# Editing a minibinder against the acetylase RimI

A phenylalanine on a loop near the N-terminus marks one edge of this site on RimI, the ribosomal protein S18 acetylase, here from Bacteroidota. From there the site extends across a sheet and onto neighbouring helices.

Target sequence: MPFTGFSFFELHAATIIKPFECGDTDLNGFLNDKAIPYKKDLLATTYILENENKTIAYLSIYNDALAVQENQFASKTAFKRWIKEILSHRKRHLRQFPAIKIGRLAVCETTKKERKGIGKALVNFVIDLALEQNNKCACQLLTVDAYEKSLGFYEKLGFKFLSENDNGEDTRQMFYDLRPLMNTLNED

Starting minibinder, 65 residues: MRVDFSGKSEPEVWKFMYDYKKRLREKSSIKNEAFFSFLEMFFYTKVLDEWKKNGGRLTLYLPPV

Backbone model:
Amino acid sequence: MPFTGFSFFELHAATIIKPFECGDTDLNGFLNDKAIPYKKDLLATTYILENENKTIAYLSIYNDALAVQENQFASKTAFKRWIKEILSHRKRHLRQFPAIKIGRLAVCETTKKERKGIGKALVNFVIDLALEQNNKCACQLLTVDAYEKSLGFYEKLGFKFLSENDNGEDTRQMFYDLRPLMNTLNED
Amino acid sequence: MRVDFSGKSEPEVWKFMYDYKKRLREKSSIKNEAFFSFLEMFFYTKVLDEWKKNGGRLTLYLPPV
Repeated sequence: MPFTGFSFFELHAATIIKPFECGDTDLNGFLNDKAIPYKKDLLATTYILENENKTIAYLSIYNDALAVQENQFASKTAFKRWIKEILSHRKRHLRQFPAIKIGRLAVCETTKKERKGIGKALVNFVIDLALEQNNKCACQLLTVDAYEKSLGFYEKLGFKFLSENDNGEDTRQMFYDLRPLMNTLNED
Repeated sequence: MRVDFSGKSEPEVWKFMYDYKKRLREKSSIKNEAFFSFLEMFFYTKVLDEWKKNGGRLTLYLPPV
């Protein structure tokens, strides 16, 4: 059985957080110091993958609205093309699009070599969750502010860059359009 | 059952696995839903990766549902 002795669950106020090290102080610190307070204040939902001894990975998500402005694009034409692509019909007044943001996603250093694909599985877990959310509240996109070293990871998973204006920045805005999957799921 | 994903699009592979997951859930009374969902998505991730690596070709044998 894959993942024998592991558990995956939503963090709550009484969760005992096991040791976690992913090579990034901010990501380590968020889990240890902020994940529970953020849950209590309804700022983020955190999921934890752990074994008997340590935290293996975590994922923090929250509701977001992707704000899109003309000045994020190389031209007015590029902006209008983006709007036309993201909207099936001409609803040109929309400039904010409902989403779930992947706020944090981290996998521990010592486990990455032995269990490849945990990060991808966590993103696919969010996609699945977002598809189900559409049964109750609209969610068109996933979003992420991806670090330079993670850009390829998200691109391979089907995320696209929002604009060229943040090229070379520490993080770049990326999004995943849920509509192709939803359209396919609704075909009979 | 034998499942052949050759010639499918990526959304079609996703749809099959999504529908298969829902049928499994209807057939069983799984209590730890988050962990089961993670396991399903991990399996799906491996299926997608293998399917892409083989140029959009993959045959699987899955328990009937």

Every structure and every effect on binding here is computed by a predictive model, not measured.

The binder's first helix lies against target residues including Asp128, Glu132, Leu181 and Leu185. Its second helix covers target Phe3, Phe8, Ala121 and Phe125. Each mutant is built on, and compared with, the incumbent, the best design so far.

## Leu39Tyr and Phe42Glu

Our model suggests that Leu39Tyr with Phe42Glu leaves recognition of the target about the same. On the second helix, Tyr39 touches target Phe3 as the leucine does. Glu42 gives up target Gly117 and Ile118 but forms a salt bridge with Arg115, which may offset the lost packing. The starting design remains the incumbent.

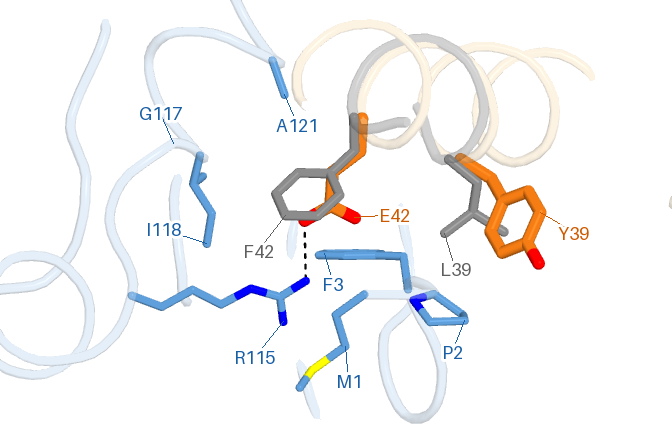
Leu39Tyr and Phe42Glu near target Phe3, Arg115 and Ala121, with old side chains gray, new ones orange and target residues blue. Throughout, dashed lines are the polar contacts of just the one model drawn; the text follows the consensus of the predictions, so the two can differ.

## Phe35Met and Phe38Val

Compared with the incumbent, the binder carrying Phe35Met and Phe38Val shows little change in predicted affinity. Both second-helix positions still reach target Phe8, but Met35 loses target Phe3 and Phe6, and Val38 loses Phe3, Leu49, Ala121 and Leu122. The contacts do not explain why this costs so little. Neither edit is kept.

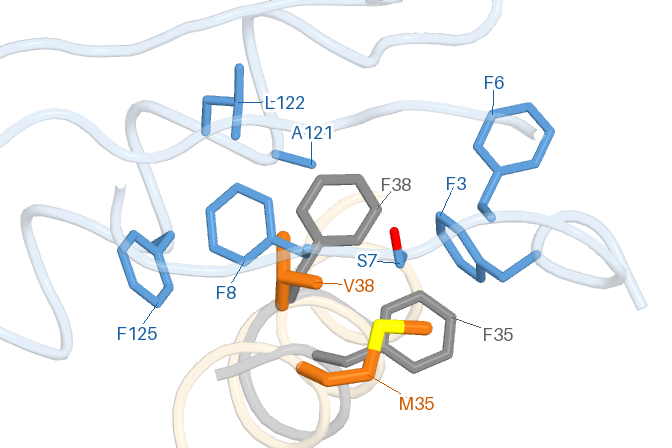
Phe35Met and Phe38Val beside target Phe3, Phe6 and Phe8.

## Met41Ala and Lys46Asn

Met41Ala with Lys46Asn is expected to leave binding much as it is. Ala41 still meets target Asn124 and Phe125, though not Asp128. Farther along the second helix, Asn46 drops the lysine's hydrogen bond to the target Lys116 backbone. The lost contacts appear dispensable, and the incumbent stays.

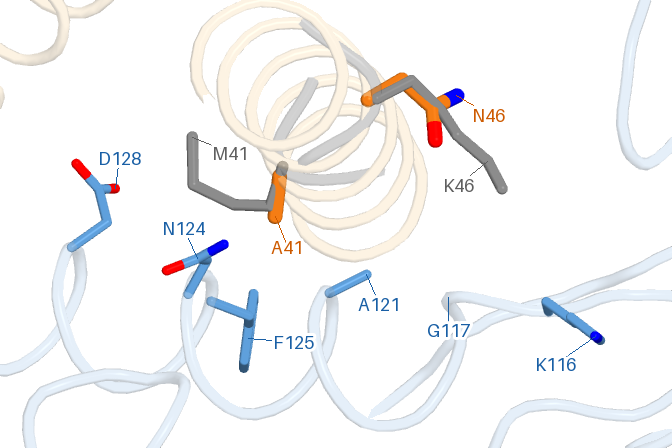
Met41Ala and Lys46Asn with target Lys116, Asn124, Phe125 and Asp128.

## Lys15Ser and Ser37Tyr

The model suggests that Lys15Ser with Ser37Tyr hinders recognition. On the first helix, Ser15 keeps the lysine's contacts with target Thr184 and Leu185. On the second, Tyr37 stays against target Phe125 and adds a hydrogen bond to Asp128. Removing a positive charge near the target's acidic tail might hurt, but neither edit is isolated. Both are discarded.

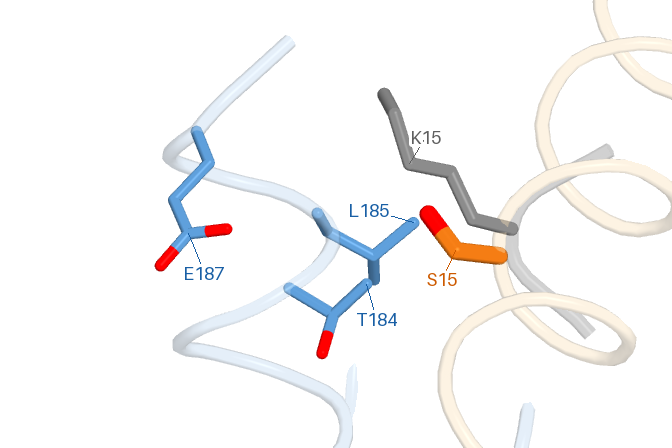
Lys15Ser beside target Thr184, Leu185 and Glu187.

## Glu12Gln and Leu39Glu

The binder carrying Glu12Gln and Leu39Glu shows a large loss of predicted affinity against the incumbent. First-helix position 12 only grazes target Thr184 either way. Glu39 sets a carboxylate against target Phe3, plausibly a poorer partner than leucine or tyrosine. Elsewhere, binder Lys21 loses its salt bridge to target Asp128, and binder Tyr18 shifts its hydrogen bond from Glu132 to Asp128. The pair is dropped.

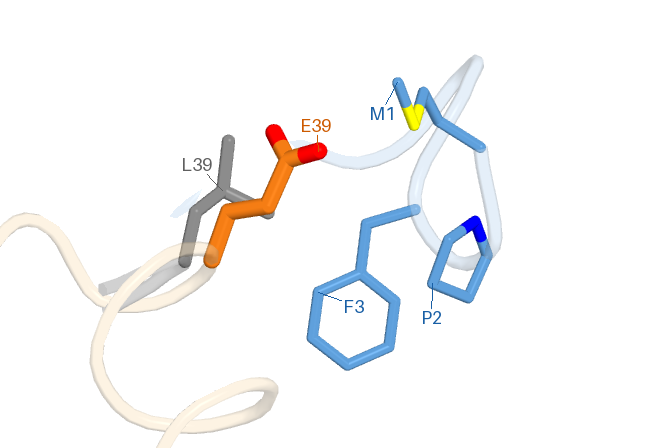
Leu39Glu next to target Met1, Pro2 and Phe3.

## Glu12Asp and Phe42Leu

The computed effect of Glu12Asp with Phe42Leu is to weaken binding. Asp12 sits close to the like charge of target Glu187. Leu42 keeps target Phe3 and Ala121 but loses Gly117 and Ile118, with no salt bridge in exchange. Either change could be responsible, and neither is retained.

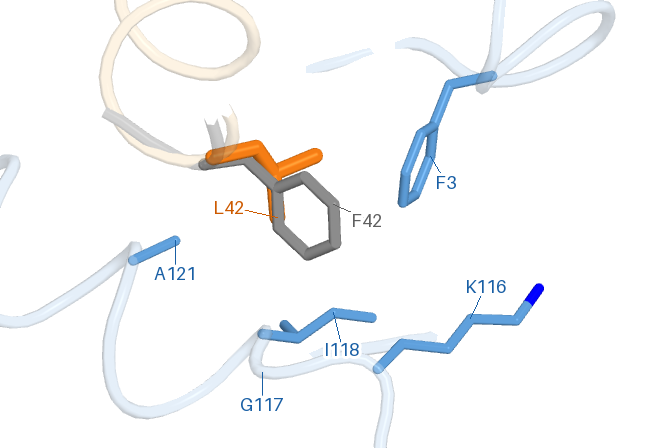
Phe42Leu among target Phe3, Gly117, Ile118 and Ala121.

## Met41Glu and Phe42Ile

Our model suggests that Met41Glu with Phe42Ile severely hinders recognition. The mutant cannot be placed reliably, so its contacts are unknown. In the incumbent, Met41 touches target Asp128, which could repel a glutamate, and a branched isoleucine may poorly replace the ring lying against target Phe3. The incumbent stands.

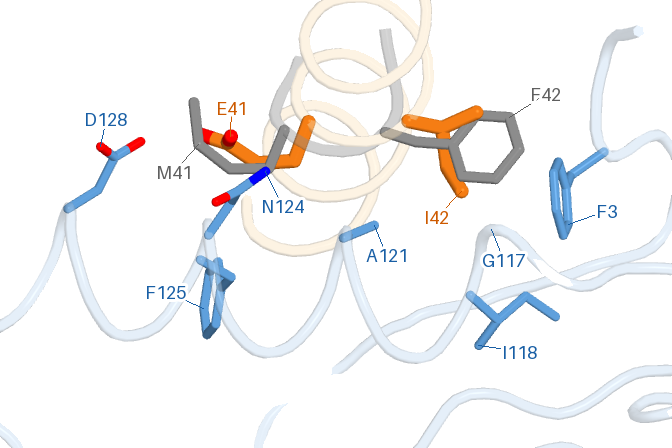
Met41Glu and Phe42Ile with target Phe3, Ala121, Phe125 and Asp128.

## Phe38Met and Phe42Leu

Relative to the incumbent, Phe38Met with Phe42Leu lowers predicted affinity. Met38 keeps target Phe8, Ala121 and Leu122 but loses Phe3 and Leu49, while Leu42 again misses Gly117 and Ile118. Thinning both neighbours at once may loosen the packing, since valine at 38 is tolerated when Phe42 remains. The edits are set aside.

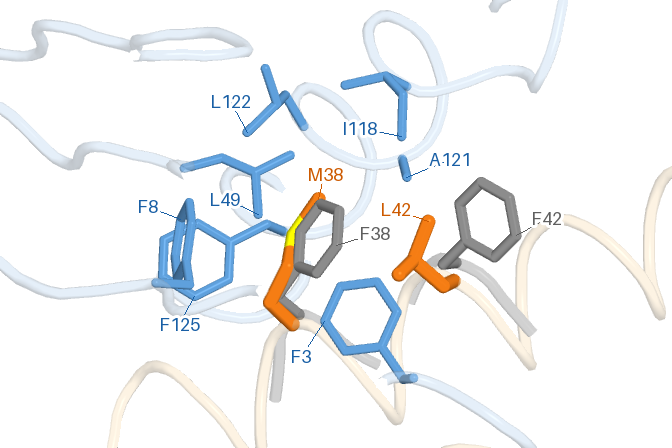
Phe38Met and Phe42Leu facing target Phe3, Phe8, Leu49 and Ala121.

## Ser6Asp and Thr45Ser

Ser6Asp with Thr45Ser is predicted to strengthen binding. Binder position 6 lies in a loop and has no lasting target contact before or after. On the second helix, Ser45 keeps the hydrogen bond to target Asn124 but stops touching Lys120. Binder Asn32 gains a hydrogen bond to the target Phe8 backbone, so a small shift in fit may contribute. Neither edit can be credited alone, and this mutant becomes the incumbent.

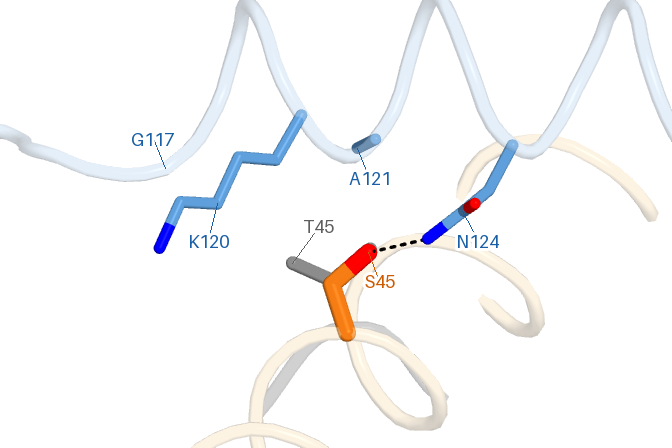
Thr45Ser near target Lys120, Ala121 and Asn124.

## Glu10Leu

The model suggests that Glu10Leu enhances recognition. Neither side chain at this first-helix position makes steady contact with the target. Binder Asn32 even loses its new hydrogen bond, and binder Phe35 leaves target Phe3, so contacts do not account for the gain. Leucine may stabilize the binder's helix. The edit is carried forward.

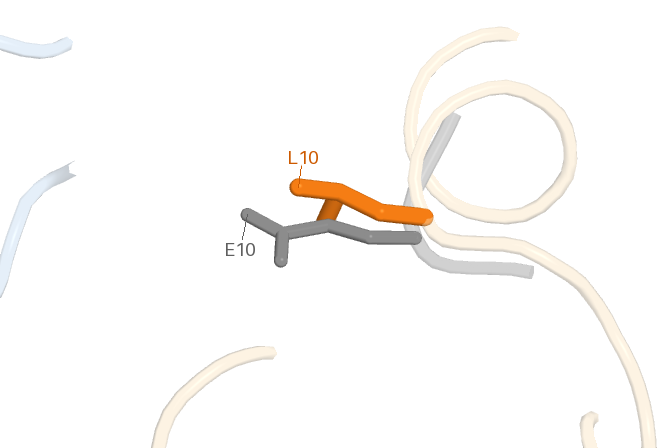
Glu10Leu, with no target residue close enough to be drawn.

## Met41Ala

Compared with the updated incumbent, the binder carrying Met41Ala alone shows essentially unchanged predicted affinity. Alanine again keeps target Asn124 and Phe125 and loses Asp128, suggesting that the methionine's length adds little. Met41 stays.

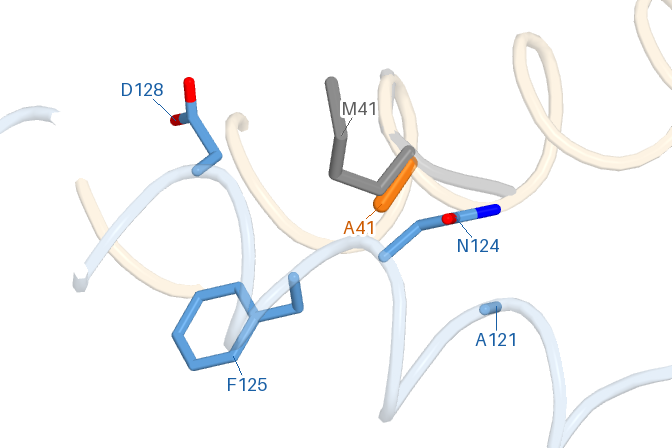
Met41Ala opposite target Asn124, Phe125 and Asp128.

## Pro11Leu

In the model, Pro11Leu weakens binding. Both residues touch target Pro180, Leu181 and Thr184, so the contacts offer no explanation. Proline's compact, rigid ring may better suit the start of the first helix, and it is retained.

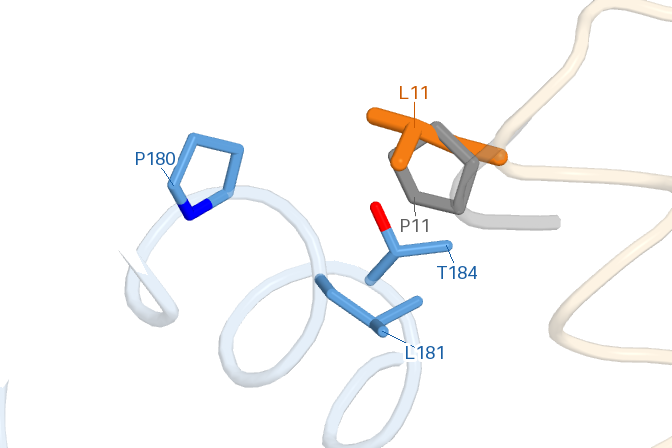
Pro11Leu against target Pro180, Leu181 and Thr184.

## Tyr18Phe

Our model suggests that Tyr18Phe has little effect on recognition. Removing this first-helix hydroxyl ends the hydrogen bond to target Glu132. The ring still rests on Glu132 and Leu185 and now reaches Asp128 and Leu131, although binder Trp14 loses Leu131. Ring packing seems sufficient here. The incumbent keeps Tyr18.

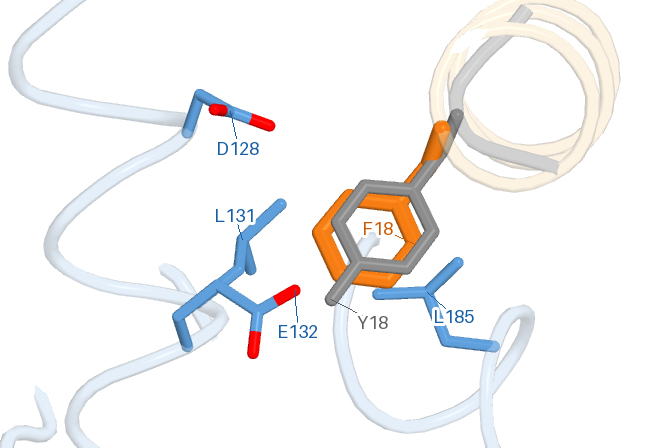
Tyr18Phe among target Asp128, Leu131, Glu132 and Leu185.

## Phe38Met and Asp49Gln

The binder carrying Phe38Met and Asp49Gln falls far below the incumbent in predicted affinity. No trustworthy bound arrangement emerges. The edits remove a ring from the target's hydrophobic patch and the second-helix charge that pairs with target Lys120. Losing that salt bridge may matter, but its share is unresolved. Both edits are dropped.

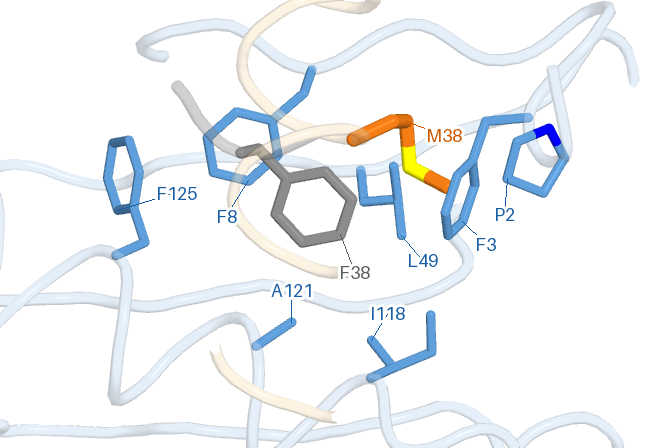
Phe38Met, with the mutant laid onto the earlier design's pose, near target Phe3, Phe8 and Leu49.

## Phe38Trp and Phe42Ile

Phe38Trp with Phe42Ile is computed to weaken binding sharply. Trp38 keeps target Phe3, Phe8 and Leu49 but loses Ala121 and Leu122, and Ile42 retains only Phe3. Binder Phe35, Leu39 and Lys46 also lose contacts. The bulky indole and branched isoleucine may together keep the second helix from seating closely. The incumbent is unchanged.

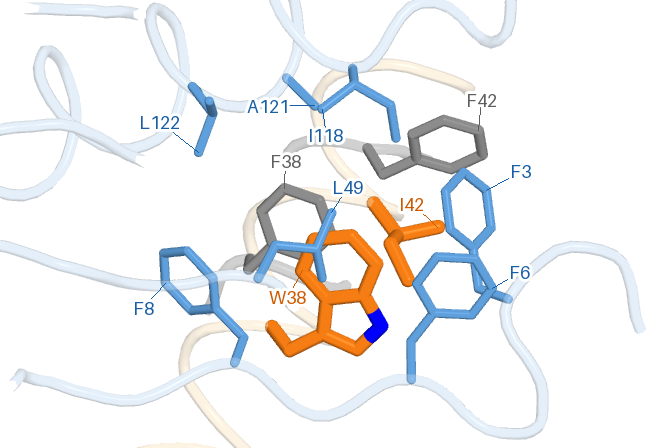
Phe38Trp and Phe42Ile with target Phe3, Phe8, Ala121 and Leu122.

## Asp19Arg and Glu40Phe

The model suggests that Asp19Arg with Glu40Phe enhances recognition. On the first helix, Arg19 donates a hydrogen bond to the target Leu185 backbone, where the aspartate has no stable partner. Binder Lys15 trades a salt bridge with target Asp188 for backbone hydrogen bonds to Thr184 and Glu187. Second-helix position 40 stays out of steady contact. Added positive charge plausibly suits the acidic tail, though Phe40 could help indirectly. Both edits join the incumbent.

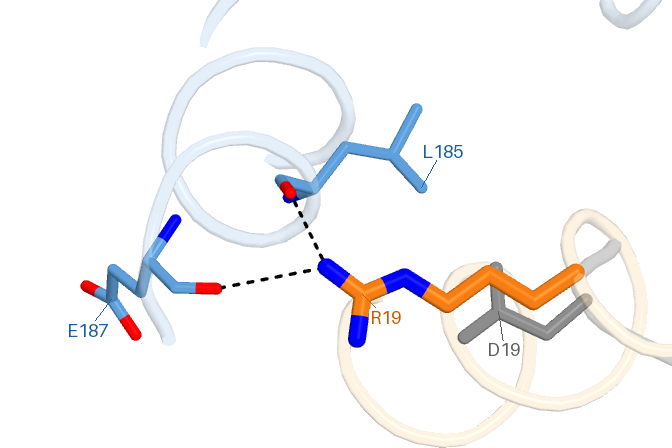
Asp19Arg beside target Leu185 and Glu187.

## Lys21Leu

Against this incumbent, the binder carrying Lys21Leu shows a steep loss of predicted affinity. The first-helix lysine leans on target Asp128 and forms a salt bridge with it, whereas leucine holds no target contact. Binder Tyr18 also loses target Leu131, and binder Ala34 loses Tyr47. Because the edit comes alone, the charge pair is a likely explanation. Lys21 stays.

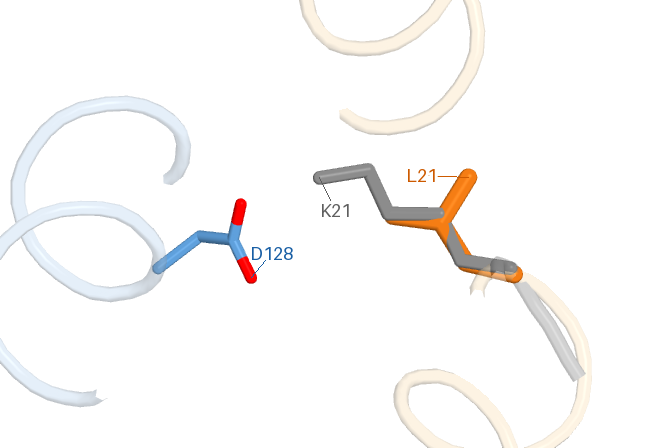
Lys21Leu opposite target Asp128.

## The resulting design

The best design overall carries Ser6Asp, Glu10Leu, Asp19Arg, Glu40Phe and Thr45Ser. It is predicted to bind far better than the starting design, with a confidently modelled interface.

Final sequence: MRVDFDGKSLPEVWKFMYRYKKRLREKSSIKNEAFFSFLFMFFYSKVLDEWKKNGGRLTLYLPPV

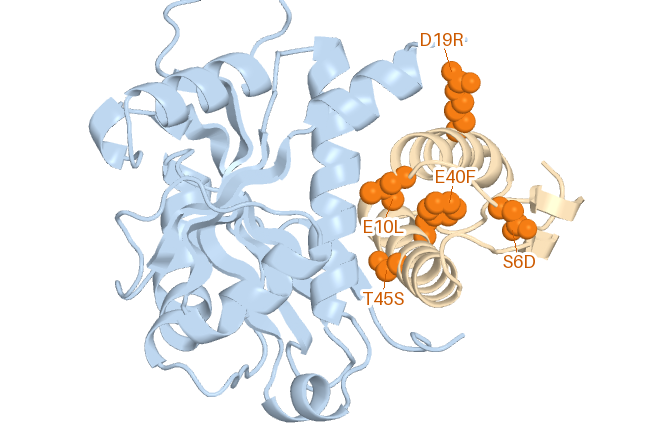
The whole final complex, with the target pale blue, the binder pale orange and side chains that differ from the start as orange spheres.

## What this target wants from a binder

On the binder's first helix, the predictions favor positive side chains facing acidic target residues. Lys21, paired with target Asp128, has the clearest support. Lys22 pairs with target Glu132, while Lys15 and Arg19 bond to the backbone at the target's tail. Among the nonpolar contacts, proline is preferred to leucine at 11, either tyrosine or phenylalanine serves at 18, and the untested Trp14 covers target Ile127, Leu131 and Leu181.

On the second helix, the predictions favor keeping Phe35, Phe38, Leu39 and Phe42 over the patch formed by target Phe3, Phe8 and Ala121. Some substitutions are tolerated there, but none improves the design. The best design also has a small hydroxyl at 45 for target Asn124 and a carboxylate at 49 for target Lys120. Position 41 can be small, and leucine at 10 helps without a steady contact.

The predictions argue against leucine at 11 or 21. With less certainty, since these edits come only in pairs, they also disfavor glutamate at 39 or 41, methionine or tryptophan at 38, leucine or isoleucine at 42, and removing the charge at 15 or 49.